Interviewer: A tryptophan lies among the helices of this site, with a phenylalanine and several aliphatic side chains for company. The target is a Sel1 repeat family protein from Maritimibacter sp. 55A14, possibly a single domain of it, and the design is a 70-residue minibinder.

The target sequence is: MPRRCIAVFLTGTLLFAGGTLSAGDFDAGAEAAAEGDFATAIKKWRPVAEAGNSVAQHNLGVIYRNGLGVPINYEEAAKWSLRAAENGHAAAQNNLGVMYSYGHGVPANDAEAARWYERAARQGHAAGQYNLGKSLEEGKGVPRDLLAAHMWFRLAEVNGSTRARRARIALEEELTAKEIATADDLSRDCRASDYKECNLNKPRQE

The starting binder is: MDEELKEKLKELKQRNLKDPSEIPDDELSELASLIKKDKGQVLFLALSEDVDIDDPDEFRKFVFRYLKRK

Computed backbone of the complex, before any changes:
């Protein structure tokens, strides 16, 4: 008896409804957003986001942070962005960093901003790499380090950031040719290690 | 979607562009303004992908990808 009910659930009705509950509600939210109906997109994405879908969580963060079809709500945006960022969503990690930088929905905190930028940066997220570079260049939330800034700007540029290219060029006016060569060596090692070896620091013994 | 934005995107799509550089600067600037005023799907997509709409090269690449969507 229970196995037949479970098999019917798994082979047809529940899988389509369950897949429709997760993937189907996600797709319905995407369709609503594509039509500009963000109230419906929120309605469809909220249960998916509550269940842990980091893309839905990120999308809700974007909607609330920018007031798309609803009033801007930085507290709601920070809540969803944090959950997506904790689940490893790189764009959400970058966005949460920006929210900490400006104090949107969270108390302003440059150290937290830099930590979240670094998580995004180590996933190859170009905007996160650029923002980490800016934090290092300005000494915001991290000690000022122009070689590390140059390295991250180079990596962001390779990943498509034109702002990083301009920032790198401007920064080179403050660096010697030797320093530039060192920073470019660091960028090569960082990328070759899939962003695990980015500043010559050795893994902690823990 | 705003009518003016819709007409502009349709026109650009009909050009069957092969490279982002084929989008003229003045049309790109117009698109950025229209997208920000529309606050619809195009703006949402750019924001969700962390596209800097105020950076012409990033935005041009995004618009090109958008025009190639099915």
């Amino acid at each position: 008896m229970p196995r037949r009910c479970i098999a019917v659930f798994l082979t047809g009705t529940l899988l389509f409804a369950g897949g429709t509950l997760s993937a189907g509600d996600f797709d319905a939210g995407a369709e609503a957003a594509a039509e500009g109906d963000f109230a419906t997109a929120i309605k469809k994405w909220r249960p998916v986001a509550e269940a842990g879908n980091s893309v839905a969580q990120h999308n809700l963060g974007v909607i609330y942070r920018n007031g798309l079809g609803v009033p801007i709500n930085y507290e709601e945006a920070a809540k969803w962005s944090l959950r997506a960022a904790e689940n490893g969503h790189a764009a959400a990690q970058n966005n949460l960093g920006v929210m900490y930088s400006y104090g949107h929905g969270v108390p302003a905190n440059d150290a937290e901003a830099a930590r979240w930028y670094e998580r995004a940066a180590r996933q190859g997220h170009a905007a996160g790499q650029y923002n980490l570079g800016k934090s290092l260049e300005e000494g915001k939330g991290v000690p000022r380090d122009l070689l590390a800034a140059h390295m991250w700007f180079r990596l962001a540029e390779v990943n498509g950031s034109t702002r990083a290219r301009r920032a790198r060029i401007a920064l080179e006016e403050e660096l010697t040719a030797k320093e530039i060569a060192t920073a470019d060596d660091l960028s090569r090692d960082c990328r070759a290690s899939d962003y695990k070896e980015c500043n010559l620091n050795k893994p902690r013994q823990e | 979607m705003d009518e003016e934005l819709k007409e502009k995107l349709k026109e650009l799509k009909q050009r069957n562009l092969k490279d982002p550089s084929e989008i003229p600067d003045d049309e790109l600037s117009e698109l950025a303004s229209l997208i920000k005023k529309d606050k619809g799907q195009v703006l949402f997509l750019a924001l969700s992908e962390d596209v800097d709409i105020d950076d012409p090269d990033e935005f041009r690449k995004f618009v090109f990808r958008y025009l190639k969507r099915k």

How do they fit together?

Designer: Every structure and binding change here comes from computation, and none is a measurement. Binder helix 3 lies against the target, with its F44 beside that tryptophan, W45. The following loop and the start of helix 4 meet a more polar area, including the target's N94, H125, R163 and R166. Each step mutates the template, meaning the best design so far.

Interviewer: How does S48F, in helix 3, compare with the starting template in affinity?

Designer: It is predicted to fall short, so serine stays. S48 makes a backbone hydrogen bond with the target's H58. Phenylalanine rests against H58 and N59, but that bond disappears. A rigid, bulky ring may shift the helix enough to cost more than its new contacts return.

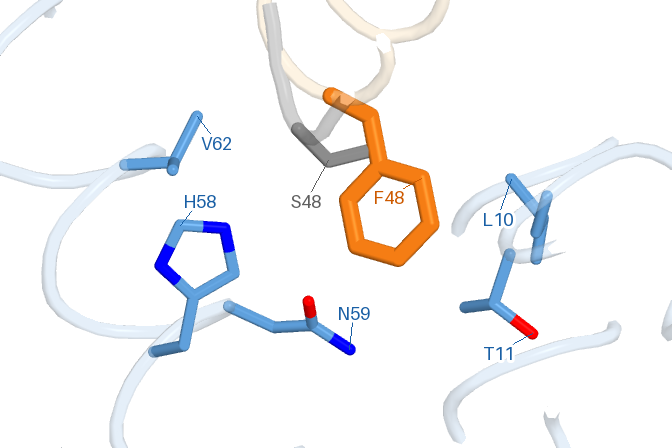
S48F near target H58, N59 and V62, with the old side chain in gray, the new one in orange and target residues in blue. Each close-up shows one of several predicted models, with close polar atoms joined by dashes; the discussion ignores those that don't recur across predictions.

Interviewer: In what direction, if any, would Q41V move binding?

Designer: Upward in the prediction, and V41 joins the template. Glutamine, in helix 3, touches the target's A34 and hydrogen-bonds to its backbone. Valine gives up the bond and sits against both A33 and A34. Alanines offer a small nonpolar surface, and the glutamine's bond is evidently dispensable, though the contacts alone don't settle the cause of the gain.

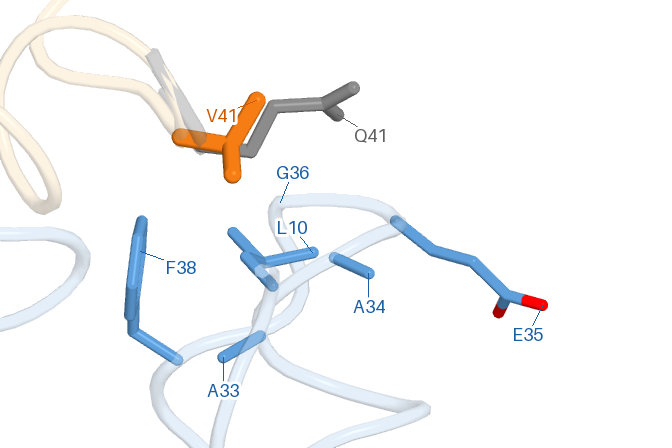
Q41V beside target A33, A34 and F38.

Interviewer: State how D50N, in the loop after helix 3, alters the interaction.

Designer: The modelled interaction is enhanced, so N50 is carried forward. Aspartate hydrogen-bonds to the target's N94 and H125. Asparagine keeps those bonds, adds one to N95, and nestles against A91, N94 and A127. The shapes are nearly identical, but an amide can donate hydrogen bonds as well as accept them, and it has no charge to bury. That probably suits a site lined with other amides.

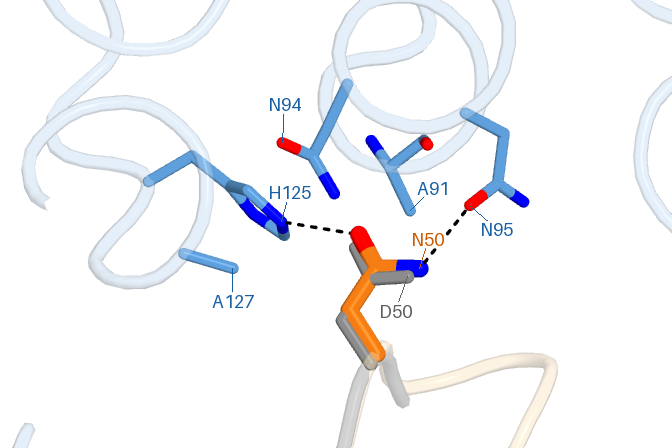
D50N among target A91, N94, N95, H125 and A127.

Interviewer: How does F44H measure up to the template?

Designer: Its predicted binding falls far short, and phenylalanine stays. From helix 3, F44 reaches into a largely hydrophobic pocket formed by the target's F38, W45, N59, V62, I63 and L68. With histidine, the binder has no reliable placement, so there are no new contacts to read. A smaller, polar ring presumably fills the pocket poorly and is costly to take out of water.

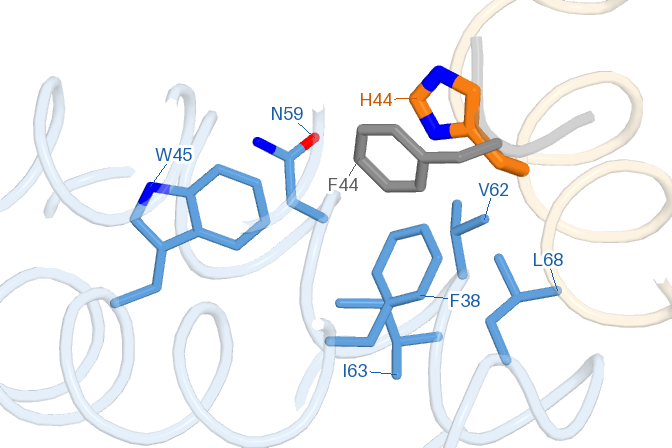
F44H, laid onto the earlier design's pose, with target F38, W45, V62, I63 and L68.

Interviewer: Which way would the neighboring mutation L43R move binding?

Designer: Downward, by the model, so it is dropped. Leucine only grazes the target's L68, and arginine finds no lasting partner. Farther off, the binder's D55 and D57 gain hydrogen bonds to target R163 and T162 respectively, while its N50 loses touch with A127 and its E58 no longer leans on R163. Those mixed shifts don't clearly explain the decline. Leucine may help support the binder's own fold.

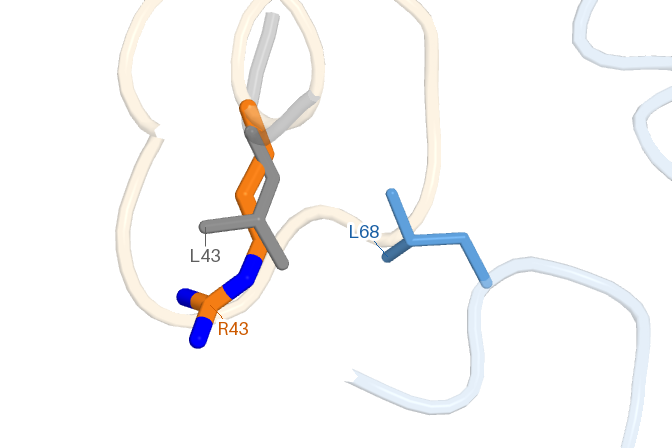
L43R near target L68.

Interviewer: What does N50M do to the interaction?

Designer: It greatly diminishes it in the prediction, and N50 remains. Asparagine's hydrogen bonds to the target's N94, N95 and H125 give way to a complex that cannot be modelled with confidence. Methionine is longer and has no comparable bonding groups. Since aspartate and asparagine both give a defined interface, I infer that this loop position needs a short, polar side chain.

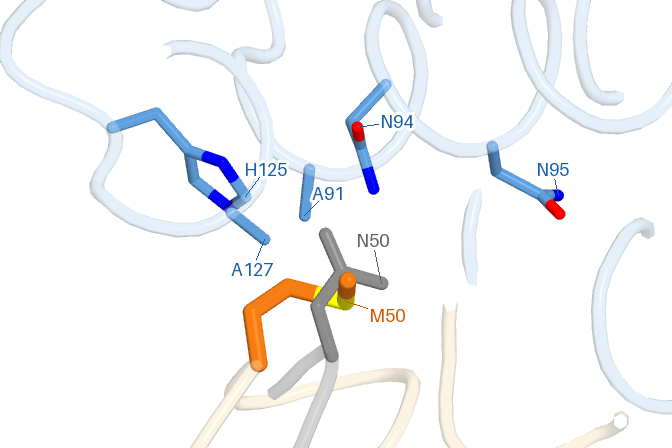
N50M with target A91, N94, N95, H125 and A127.

Interviewer: How does S48H compare with the template?

Designer: The two are closely matched in predicted affinity, so serine stays. Histidine preserves the backbone hydrogen bond with the target's H58, touches its L10 and H58, and bonds to its N59. Meanwhile the binder's N50 loses contact with target A127. Keeping the backbone bond may be why this ring is tolerated where phenylalanine is not, but the added contacts bring no net benefit.

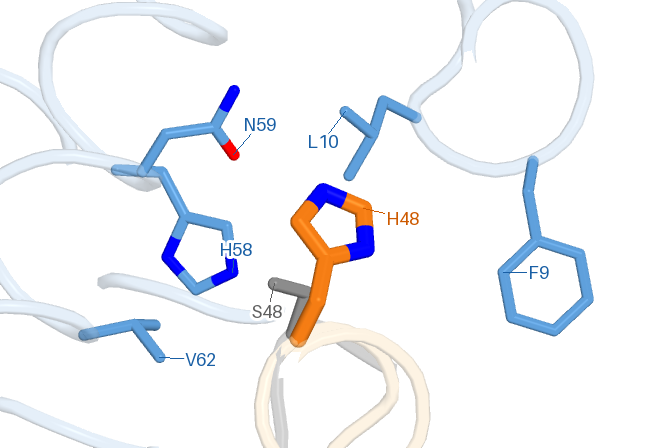
S48H beside target L10, H58 and N59.

Interviewer: And in what direction would S48I move binding?

Designer: Upward, as computed, and I48 enters the template. Isoleucine retains serine's backbone bond with the target's H58 and adds nonpolar contact with H58 and V62. The binder's K39 also comes to rest on target L68. V62 borders the pocket holding the binder's F44, so isoleucine plausibly extends that hydrophobic patch. Among the replacements at 48, it alone both keeps the bond and reaches V62.

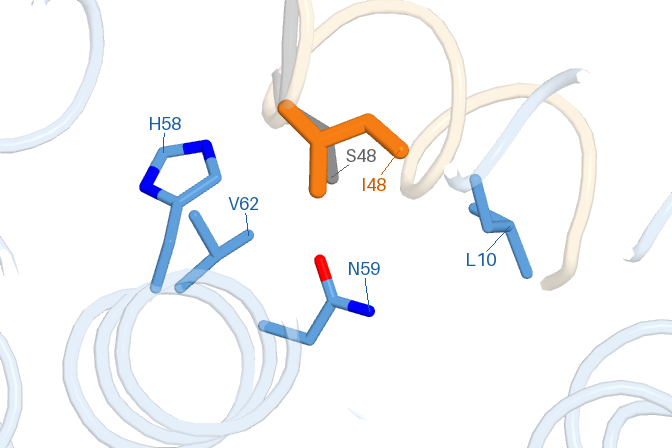
S48I beside target H58, N59 and V62.

Interviewer: State how V41H alters the interaction.

Designer: The predicted interaction is essentially unaltered, and valine is kept. Histidine covers the same target alanines, A33 and A34, while the binder's N50 loses some close contact with target N94. This spot apparently has room for a polar ring, unlike the pocket a turn away.

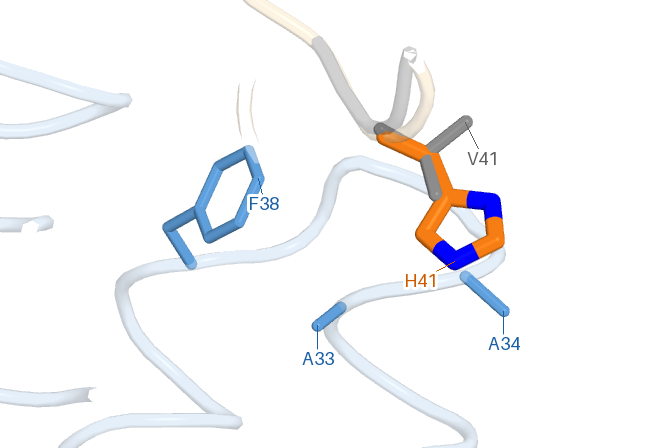
V41H beside target A33, A34 and F38.

Interviewer: How does R69W, in the binder's C-terminal tail, compare with the template?

Designer: It comes out about level in computed affinity and isn't adopted. Arginine has no consistent partner, whereas tryptophan lies against C5, I6 and F9 near the target's N-terminus. Elsewhere, the binder's N50 and E58 loosen against target N94 and R163 respectively. Those losses could offset the gain, or contact between mobile chain ends may be worth little.

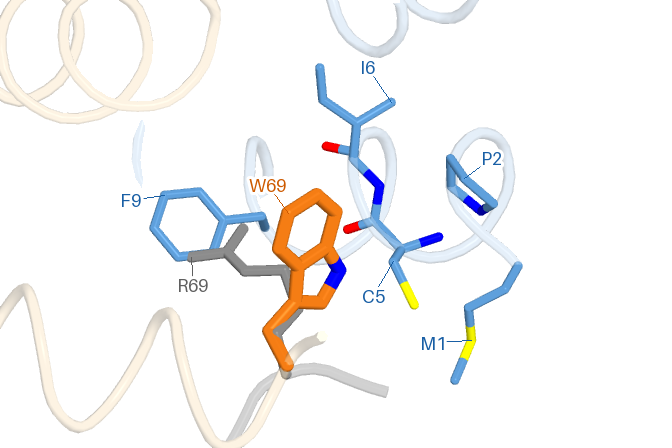
R69W near target C5, I6 and F9.

Interviewer: Would V41R move binding either way?

Designer: It is expected to stay put, so the template is unchanged. Valine meets both A33 and A34 of the target, and arginine meets only A34. Its long stem can probably lie on the surface while the charged tip stays in water. The tie also suggests that touching A33 is not enough to explain valine's advantage over glutamine.

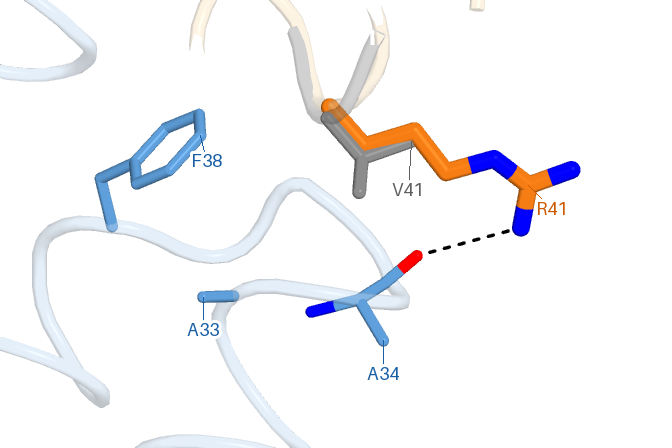
V41R with target A33, A34 and F38.

Interviewer: What effect does K70Q, at the binder's last residue, have on the interaction?

Designer: The model shows no real effect, and lysine stays. Neither side chain holds a contact with the target. Removing a positive charge from a tail that is probably surrounded by water seems to matter little.

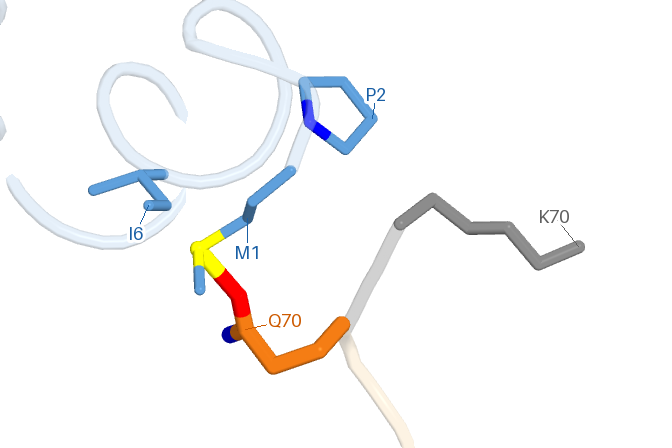
K70Q with target M1, P2 and I6.

Interviewer: How does V41W stand against the template?

Designer: It is a close match in predicted affinity, so valine remains. Tryptophan rests on the same target residues, A33 and A34, and the binder's K39 loses its contact with target L68. A much larger side chain finds no additional partner, which suggests an open rim with no cavity to fill.

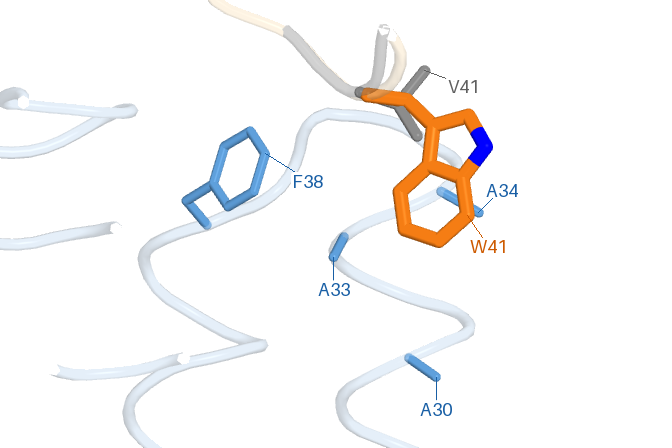
V41W beside target A30, A33, A34 and F38.

Interviewer: In what direction, if any, would R69Q move binding?

Designer: In neither, according to the prediction, and R69 stays. Glutamine touches the target's C5, where arginine has no stable contact. With charged, aromatic and neutral polar residues all performing alike, this tail position appears to contribute little.

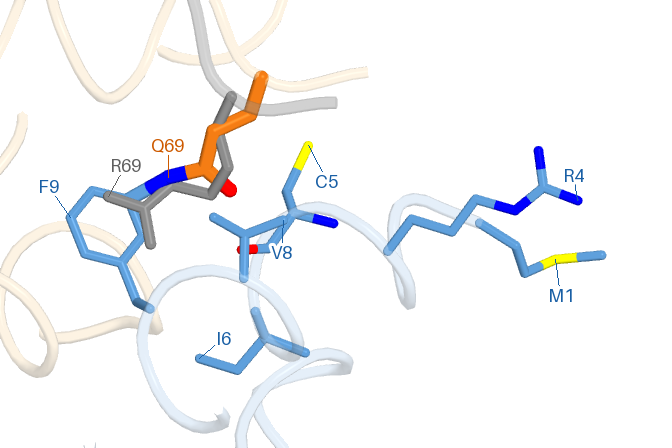
R69Q near target C5, I6 and F9.

Interviewer: State how E49R, at the end of helix 3, alters the interaction.

Designer: It leaves the computed interaction much as it is, so glutamate is retained. Neither residue engages the target persistently. Although 49 lies between the binder's I48 and N50, its side chain probably points toward solvent, where even reversing the charge has little effect.

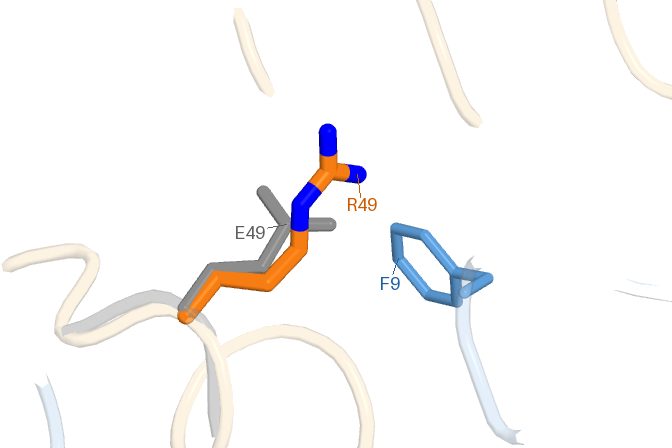
E49R with target F9.

Interviewer: How does E49D compare with the template?

Designer: Predicted affinity is about the same, and E49 stays. Aspartate keeps the negative charge on a shorter side chain and, like glutamate, has no regular target partner. Neither length nor charge seems important among the residues tried here.

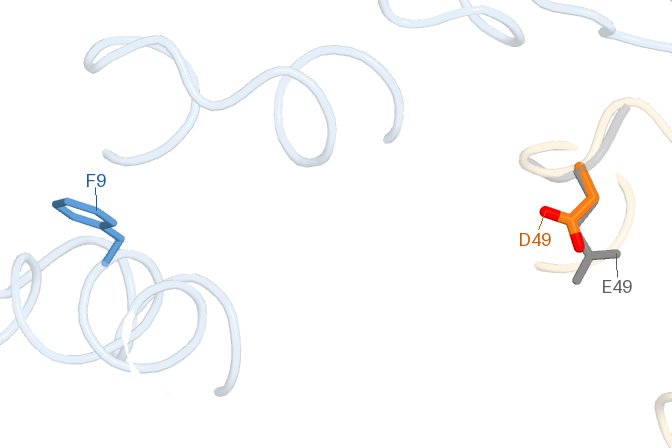
E49D with target F9.

Interviewer: Which way would F44S move binding?

Designer: Steeply downward in the prediction, so F44 is kept. Phenylalanine contacts the target's A33, F38, W45, N59, V62, I63 and L68, while the serine variant has no dependable bound arrangement. A small hydroxyl side chain would leave most of that pocket empty. Together with the histidine result, this points to a need for both bulk and nonpolar character.

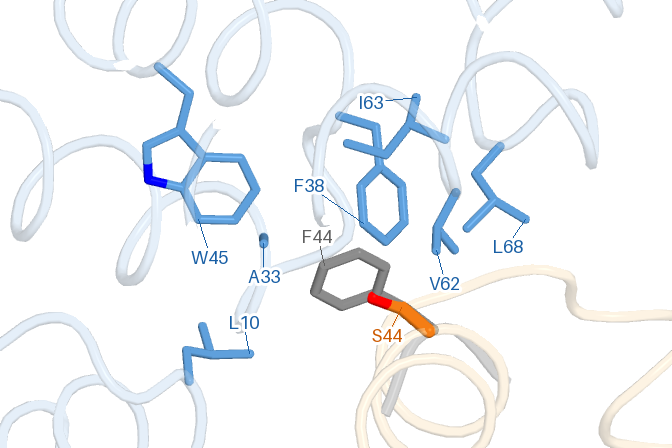
F44S, laid onto the earlier design's pose, with target F38, W45, V62, I63 and L68.

Interviewer: Which design is best overall?

Designer: The one carrying Q41V+D50N+S48I. It is predicted to bind far better than the start, and its interface is modelled with confidence.

Its sequence is: MDEELKEKLKELKQRNLKDPSEIPDDELSELASLIKKDKGVVLFLALIENVDIDDPDEFRKFVFRYLKRK

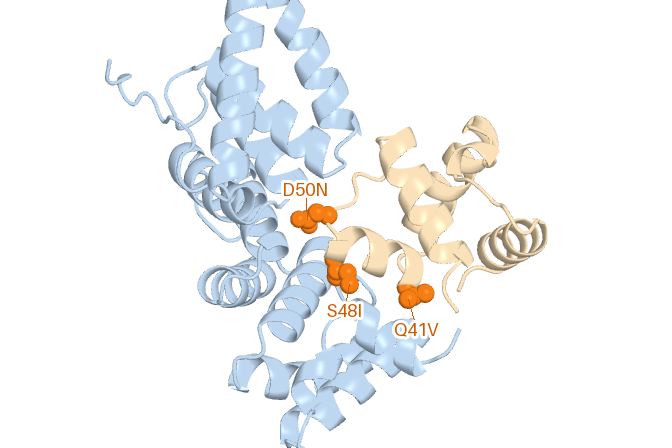
The whole final complex, with the target in pale blue, the binder in pale orange and the side chains that differ from the start as orange spheres.

Interviewer: What does this target want from a binder?

Designer: The predictions favor a large hydrophobic anchor, the binder's F44, in the pocket around target W45. Beside it, they favor an aliphatic residue such as I48, which reaches target V62 while preserving the backbone bond with H58. At binder position 50 they favor a short, neutral amide that bonds to target N94, N95 and H125. Position 41 is permissive: valine improves on glutamine, and histidine, arginine and tryptophan do about as well as valine.

The final model also places the binder's L47 against target V62 and N66, and forms salt bridges from its D52 and E58 to target R163 and from its D55 and D57 to R166. Acidic side chains suit those arginines, but no step tests these positions.

The changes to avoid, on these predictions, are a small or polar residue at 44 and a long nonpolar one at 50, followed by phenylalanine at 48 and arginine at 43. The mutations tried at 49, 69 and 70 offer no predicted gain, even when they add contacts.